# A helical minibinder against an AraC family regulator

This site on an AraC family transcriptional regulator from Prevotellaceae mixes exposed hydrophobic side chains with charged and polar ones. A binder has to cover the greasy surface while leaving the neighbouring polar groups with a partner or with access to water.

Target sequence: MPKPYTSNFNAERMAQIYIDVLRLLQLKRMSRNPKVSARDIAKQIGCDHRAISAAISTQAGLNFHQLIGKIRSNEVAQRLVDPKFSDYTVEEIGLHCGFSSRQSFYNAFHRSFNMTPRQYRLQQLSKS

Starting binder, 63 residues: MATIEEIYEYLDEQVKYLMRQVEEARKTGGSPEAISQLIEAIKQFLISIPIVLVELAAKAKKQ

Structures and changes in binding alike come from computational prediction, and none has been measured at the bench. All mutations are in the binder, and each mutant is compared with the parent, the best design up to that point.

## Helix 1 and the basic patch

Tyr8→Lys/Asp12→Glu/Ala57→Glu is predicted to diminish binding sharply. In the parent, Tyr8 lies against target Leu27 and Arg29, Asp12 forms a salt bridge with target Arg23, and Ala57, on helix 2, touches target Asp82. The mutant cannot be placed reliably on the target. Lys8 and Glu57 could each face a like charge, but the three effects cannot be separated.

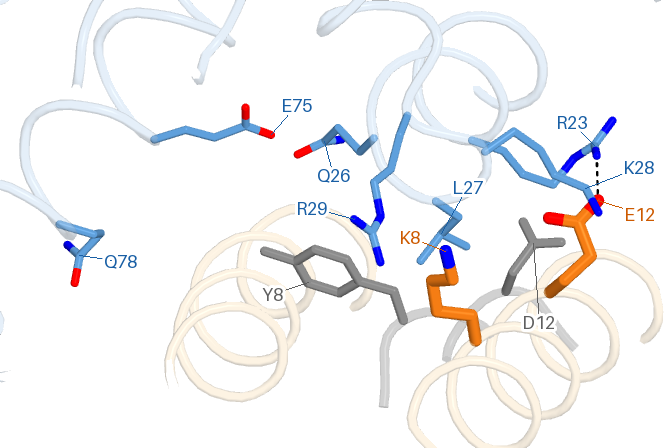
Tyr8→Lys/Asp12→Glu near target Arg23, Leu27, Lys28 and Arg29, with old side chains gray, new ones orange and target residues blue. These views use one predicted model apiece and draw its polar contacts as dashes; the text counts only contacts that most of the models share.

Asp12→Arg alone also greatly diminishes predicted binding and leaves no dependable binding mode. Binder Asp12 pairs with target Arg23 and rests against target Leu27 and Lys28, so an arginine here probably suffers repulsion from two positive neighbours.

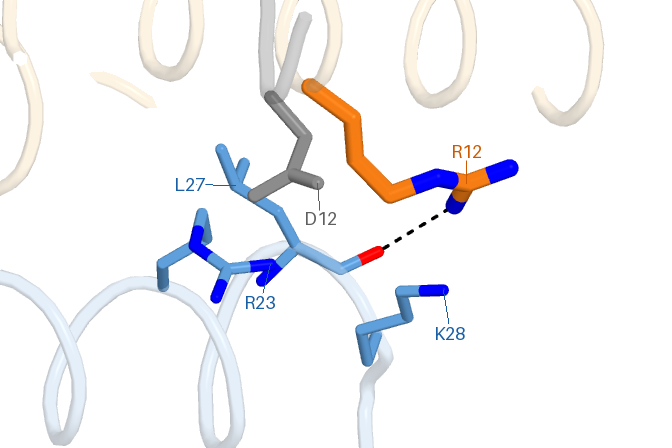
Asp12→Arg beside target Arg23, Leu27 and Lys28.

With Lys16→Trp, binding is predicted to diminish. Binder Lys16 leans on target Arg23 despite their shared charge, whereas tryptophan only grazes it. The packing of a flexible chain may be worth more than the relief from repulsion.

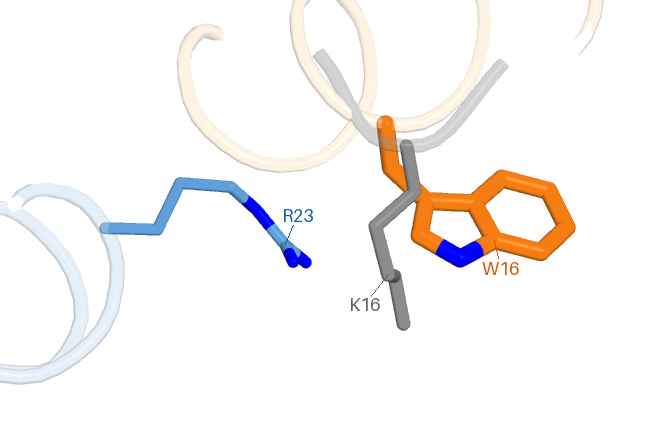
Lys16→Trp next to target Arg23.

## The flanks of the interface

Ala57→Phe leaves predicted binding about the same. The ring keeps alanine's contact with target Asp82 and also reaches target Gln78, Val81 and Pro83. Elsewhere, binder Glu5 loses its salt bridge to target Arg29, which may offset the added packing.

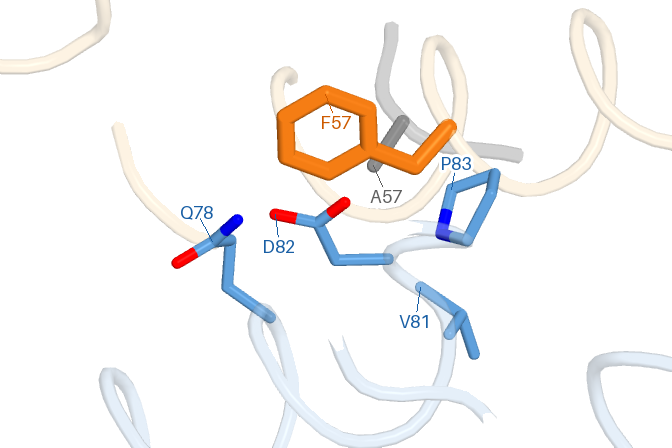
Ala57→Phe among target Gln78, Val81, Asp82 and Pro83.

Met19→Lys makes little difference to modelled binding. Methionine covers target Gln16 and Ile19, while lysine instead pairs with target Asp20 and comes close to the positive target Arg23. Binder Ile39 also picks up target Gln16, and the gains and costs appear to cancel.

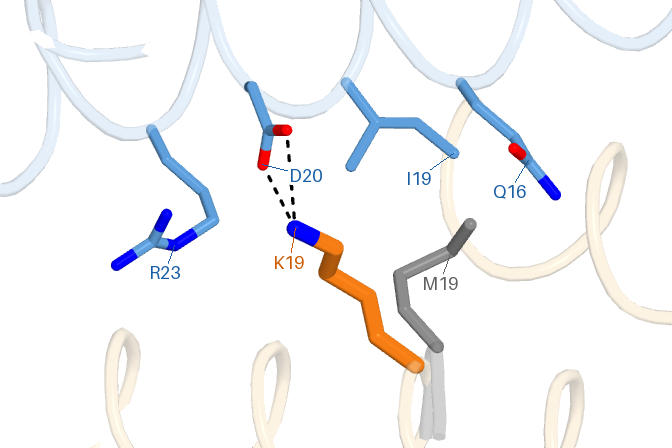
Met19→Lys with target Gln16, Ile19, Asp20 and Arg23.

Ile49→Ala is predicted to be roughly neutral. Isoleucine only brushes target Gln26 and Leu27, so there seems little to lose when alanine falls out of reach. The binder shifts, gaining contacts through its Met19 and Glu55 while losing some through Pro50 and Val54.

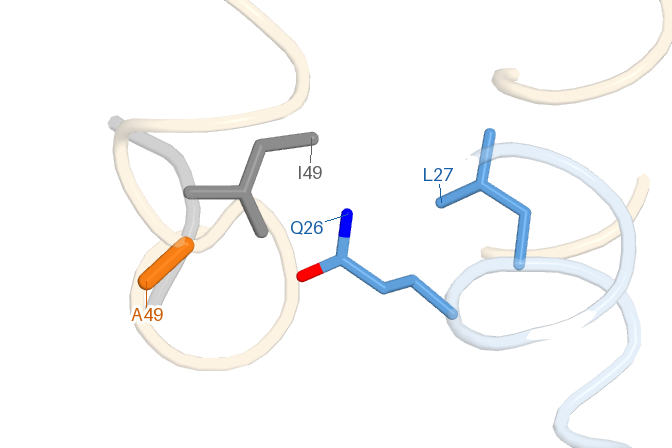
Ile49→Ala near target Gln26 and Leu27.

For Met19→Arg/Ser36→Ala/Ile49→Val, computed binding again holds level. Arg19 stays against target Ile19, hydrogen bonds to target Gln16 and pairs with target Asp20, but it also approaches the like charge of target Arg23. Binder position 36 makes no lasting contact before or after, and position 49 remains marginal. The starting design is still the parent.

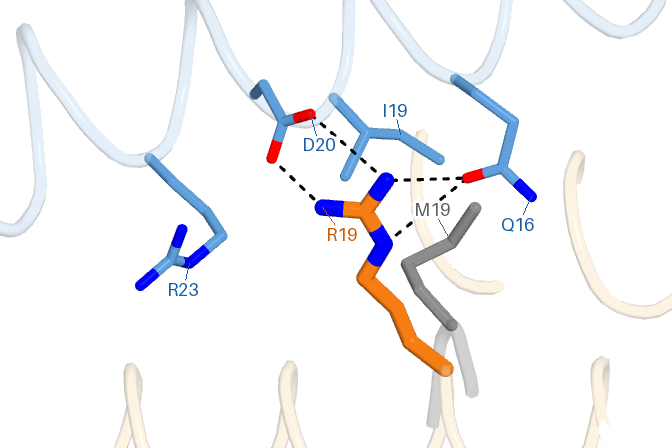
Met19→Arg with target Gln16, Ile19, Asp20 and Arg23.

## The centre, around target Gln26 and Leu27

Lys16→Glu/Ile49→Ala/Pro50→Gly is predicted to diminish binding severely. Glu16 turns the repulsion with target Arg23 into a salt bridge. However, Pro50 sits against target Gln26 and Asn74, whereas glycine hardly reaches Gln26. Ala49 only skims target Leu27, and the binder shifts. An attractive new charge pair is evidently not enough to carry this combination.

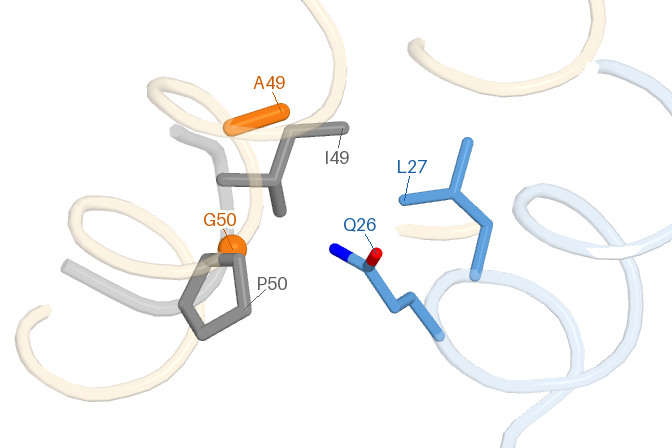
Ile49→Ala/Pro50→Gly near target Gln26 and Leu27, with the parent overlaid on the new pose.

Glu5→Asp/Ile49→Ala/Pro50→Gly diminishes predicted binding. The shorter Asp5 retains the salt bridge to target Arg29 but not glutamate's packing against it. Neither Ala49 nor Gly50 holds a stable contact, and the binder again shifts.

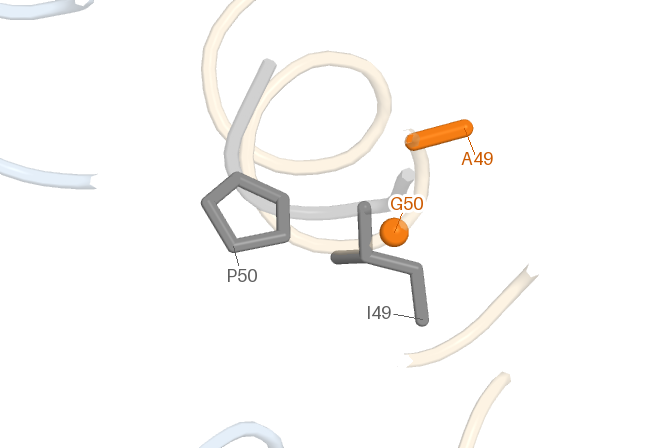
Ile49→Ala/Pro50→Gly, with the parent superimposed on the new pose.

Leu11→Ile has no appreciable effect on predicted binding. Both isomers offer target Leu27 a hydrophobic partner, although the salt bridge from binder Glu5 to target Arg29 disappears in the mutant.

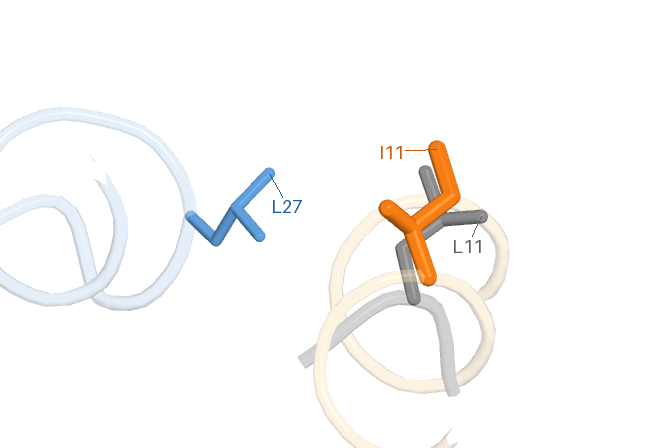
Leu11→Ile against target Leu27.

Pro50→Gly by itself is predicted to diminish binding greatly. The contacts of the proline ring with target Gln26 and Asn74 vanish, and glycine may also loosen helix 2. This suggests that the same mutation contributes to the losses in the triple mutants containing it.

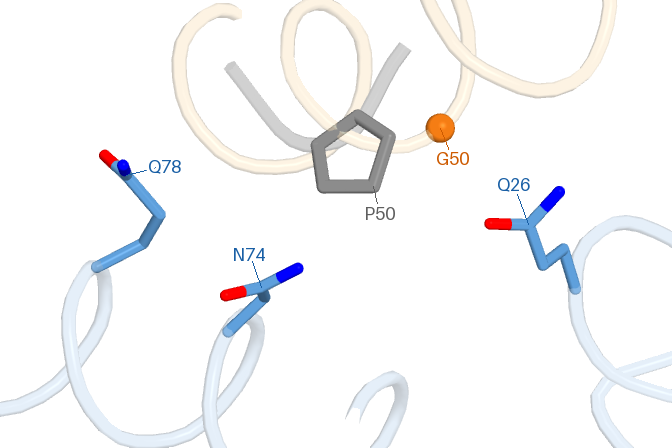
Pro50→Gly with target Gln26, Asn74 and Gln78.

Met19→Lys/Pro50→Gly/Val54→Ile is expected to diminish binding. The binder docks differently, with Lys19 and Gly50 making no persistent contact. Binder position 54 leaves target Ala77 and Gln78 and just grazes target Ile19 and Arg23, so this mutant says little about isoleucine at the original site.

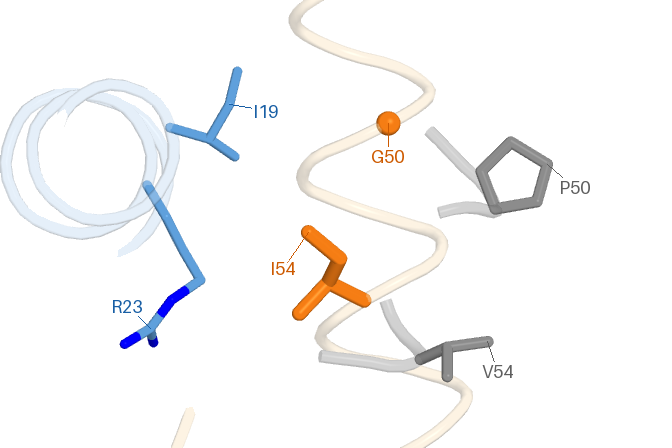
Pro50→Gly/Val54→Ile with target Ile19 and Arg23, the parent laid over the new pose.

## Along helix 2

Ile39→Leu is predicted to boost binding, and the mutant becomes the parent. Isoleucine touches only target Glu12, but leucine also reaches target Ala15, Gln16 and Ile19, and binder Ile35 now meets target Glu12. Moving the branch one carbon farther from the backbone seems to fit the side chain better along the target helix.

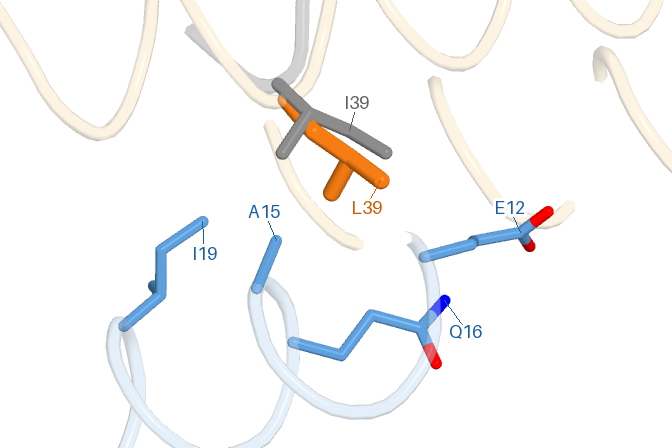
Ile39→Leu against target Glu12, Ala15, Gln16 and Ile19.

Leu39→Gly steeply diminishes modelled binding. Of leucine's contacts, only a faint touch on target Ile19 survives. Binder Ile35, Pro50 and Val54 also lose target Glu12, Gln26 and Ala77 respectively, which suggests that position 39 helps seat the whole helix. Leucine stays.

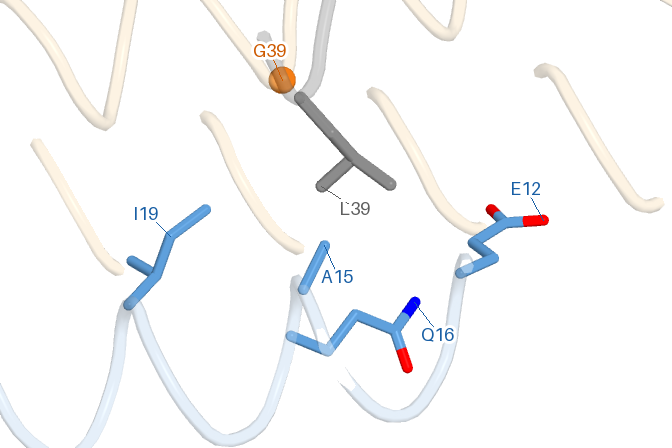
Leu39→Gly facing target Glu12, Ala15, Gln16 and Ile19.

Val54→Ile on its own boosts predicted binding and is carried forward. Both residues lie against target Ala77 and Gln78, so the contact partners do not explain the gain. The extra carbon may fill the space more snugly, or isoleucine may suit the helix better.

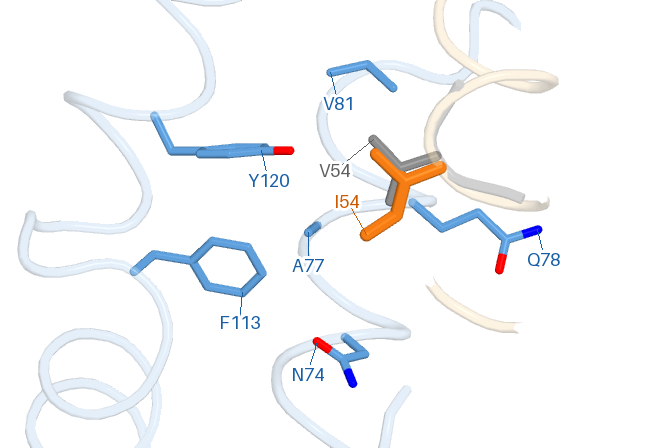
Val54→Ile near target Asn74, Ala77, Gln78 and Val81.

## The ends of the interface and the basic patch

Arg26→Leu/Ile35→Val/Lys61→Leu is predicted to diminish binding heavily. In the parent, Arg26 forms a salt bridge with target Glu12, which binder Ile35 also touches, while Lys61 rests on target Pro83, Leu125 and Ser128. None of the replacements keeps a regular contact, and the binder adopts another orientation. Releasing both ends together may be the cause, but no one mutation can be blamed.

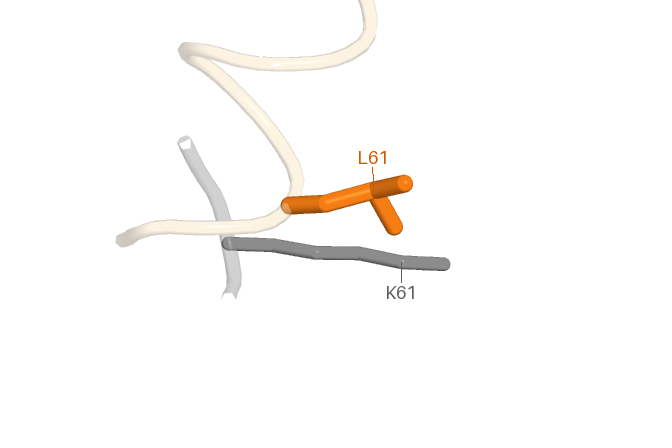
Lys61→Leu, with the parent overlaid on the new pose.

Tyr8→Val/Asp12→Gln/Lys16→Met is predicted to boost binding, and all three mutations are kept. Val8 retains tyrosine's contacts with target Leu27 and Arg29. Gln12 replaces the salt bridge to target Arg23 with a hydrogen bond and packing, while still touching target Leu27 and Lys28. Met16 lies along target Arg23 as lysine does, but without the like charge, and binder Ala60 gains a contact with target Pro83. Neutral, flexible chains plausibly suit this arginine, though the credit belongs to the set.

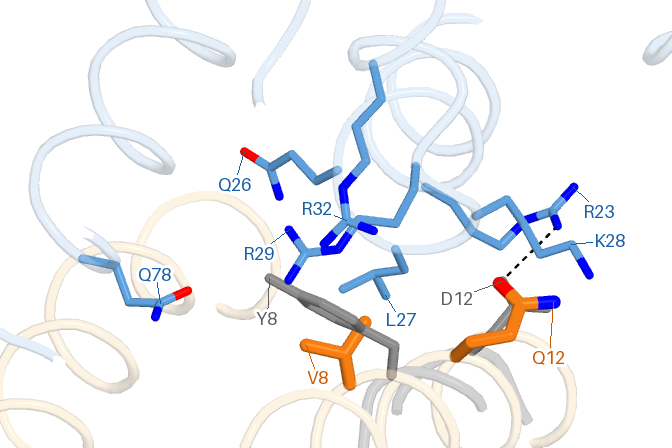
Tyr8→Val/Asp12→Gln near target Arg23, Leu27, Lys28 and Arg29.

## The whole interface

The best design carries Tyr8→Val/Asp12→Gln/Lys16→Met/Ile39→Leu/Val54→Ile. Together these are predicted to boost binding far beyond that of the start, and the interface is modelled with confidence.

Final sequence: MATIEEIVEYLQEQVMYLMRQVEEARKTGGSPEAISQLLEAIKQFLISIPIVLIELAAKAKKQ

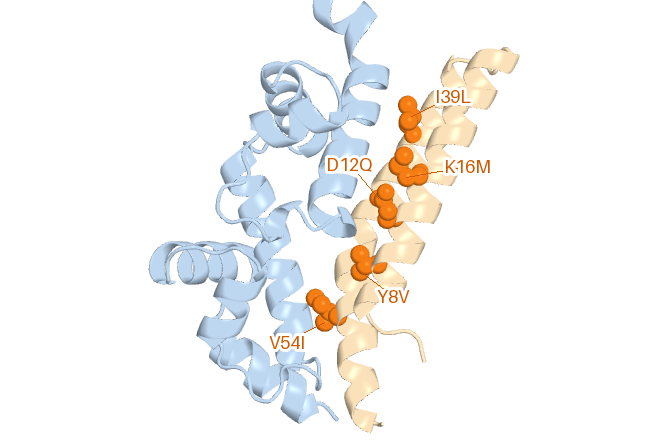
The final complex, with the target pale blue, the binder pale orange and the side chains that differ from the start as orange spheres.

The predictions favor a hydrophobic face on helix 2, with leucine at binder position 39, proline at 50 and isoleucine at 54, each supported by a single mutation. Binder Ile42, Lys43 and Leu46 also cover target Ile19, though their importance is untested.

On helix 1, they favor valine at 8, glutamine at 12 and methionine at 16 as a group, giving packing and a hydrogen bond across target Arg23, Leu27 and Arg29. At the ends, they favor retaining binder Arg26, Ile35 and Lys61, also tested only together. Binder positions 11, 19, 49 and 57 accept some substitutions without predicted gain.

The changes to avoid are arginine at binder position 12, tryptophan at 16 and glycine at 39 or 50. On this target, an added salt bridge or a wider contact does not guarantee better predicted binding, while a small change in hydrophobic shape can improve it.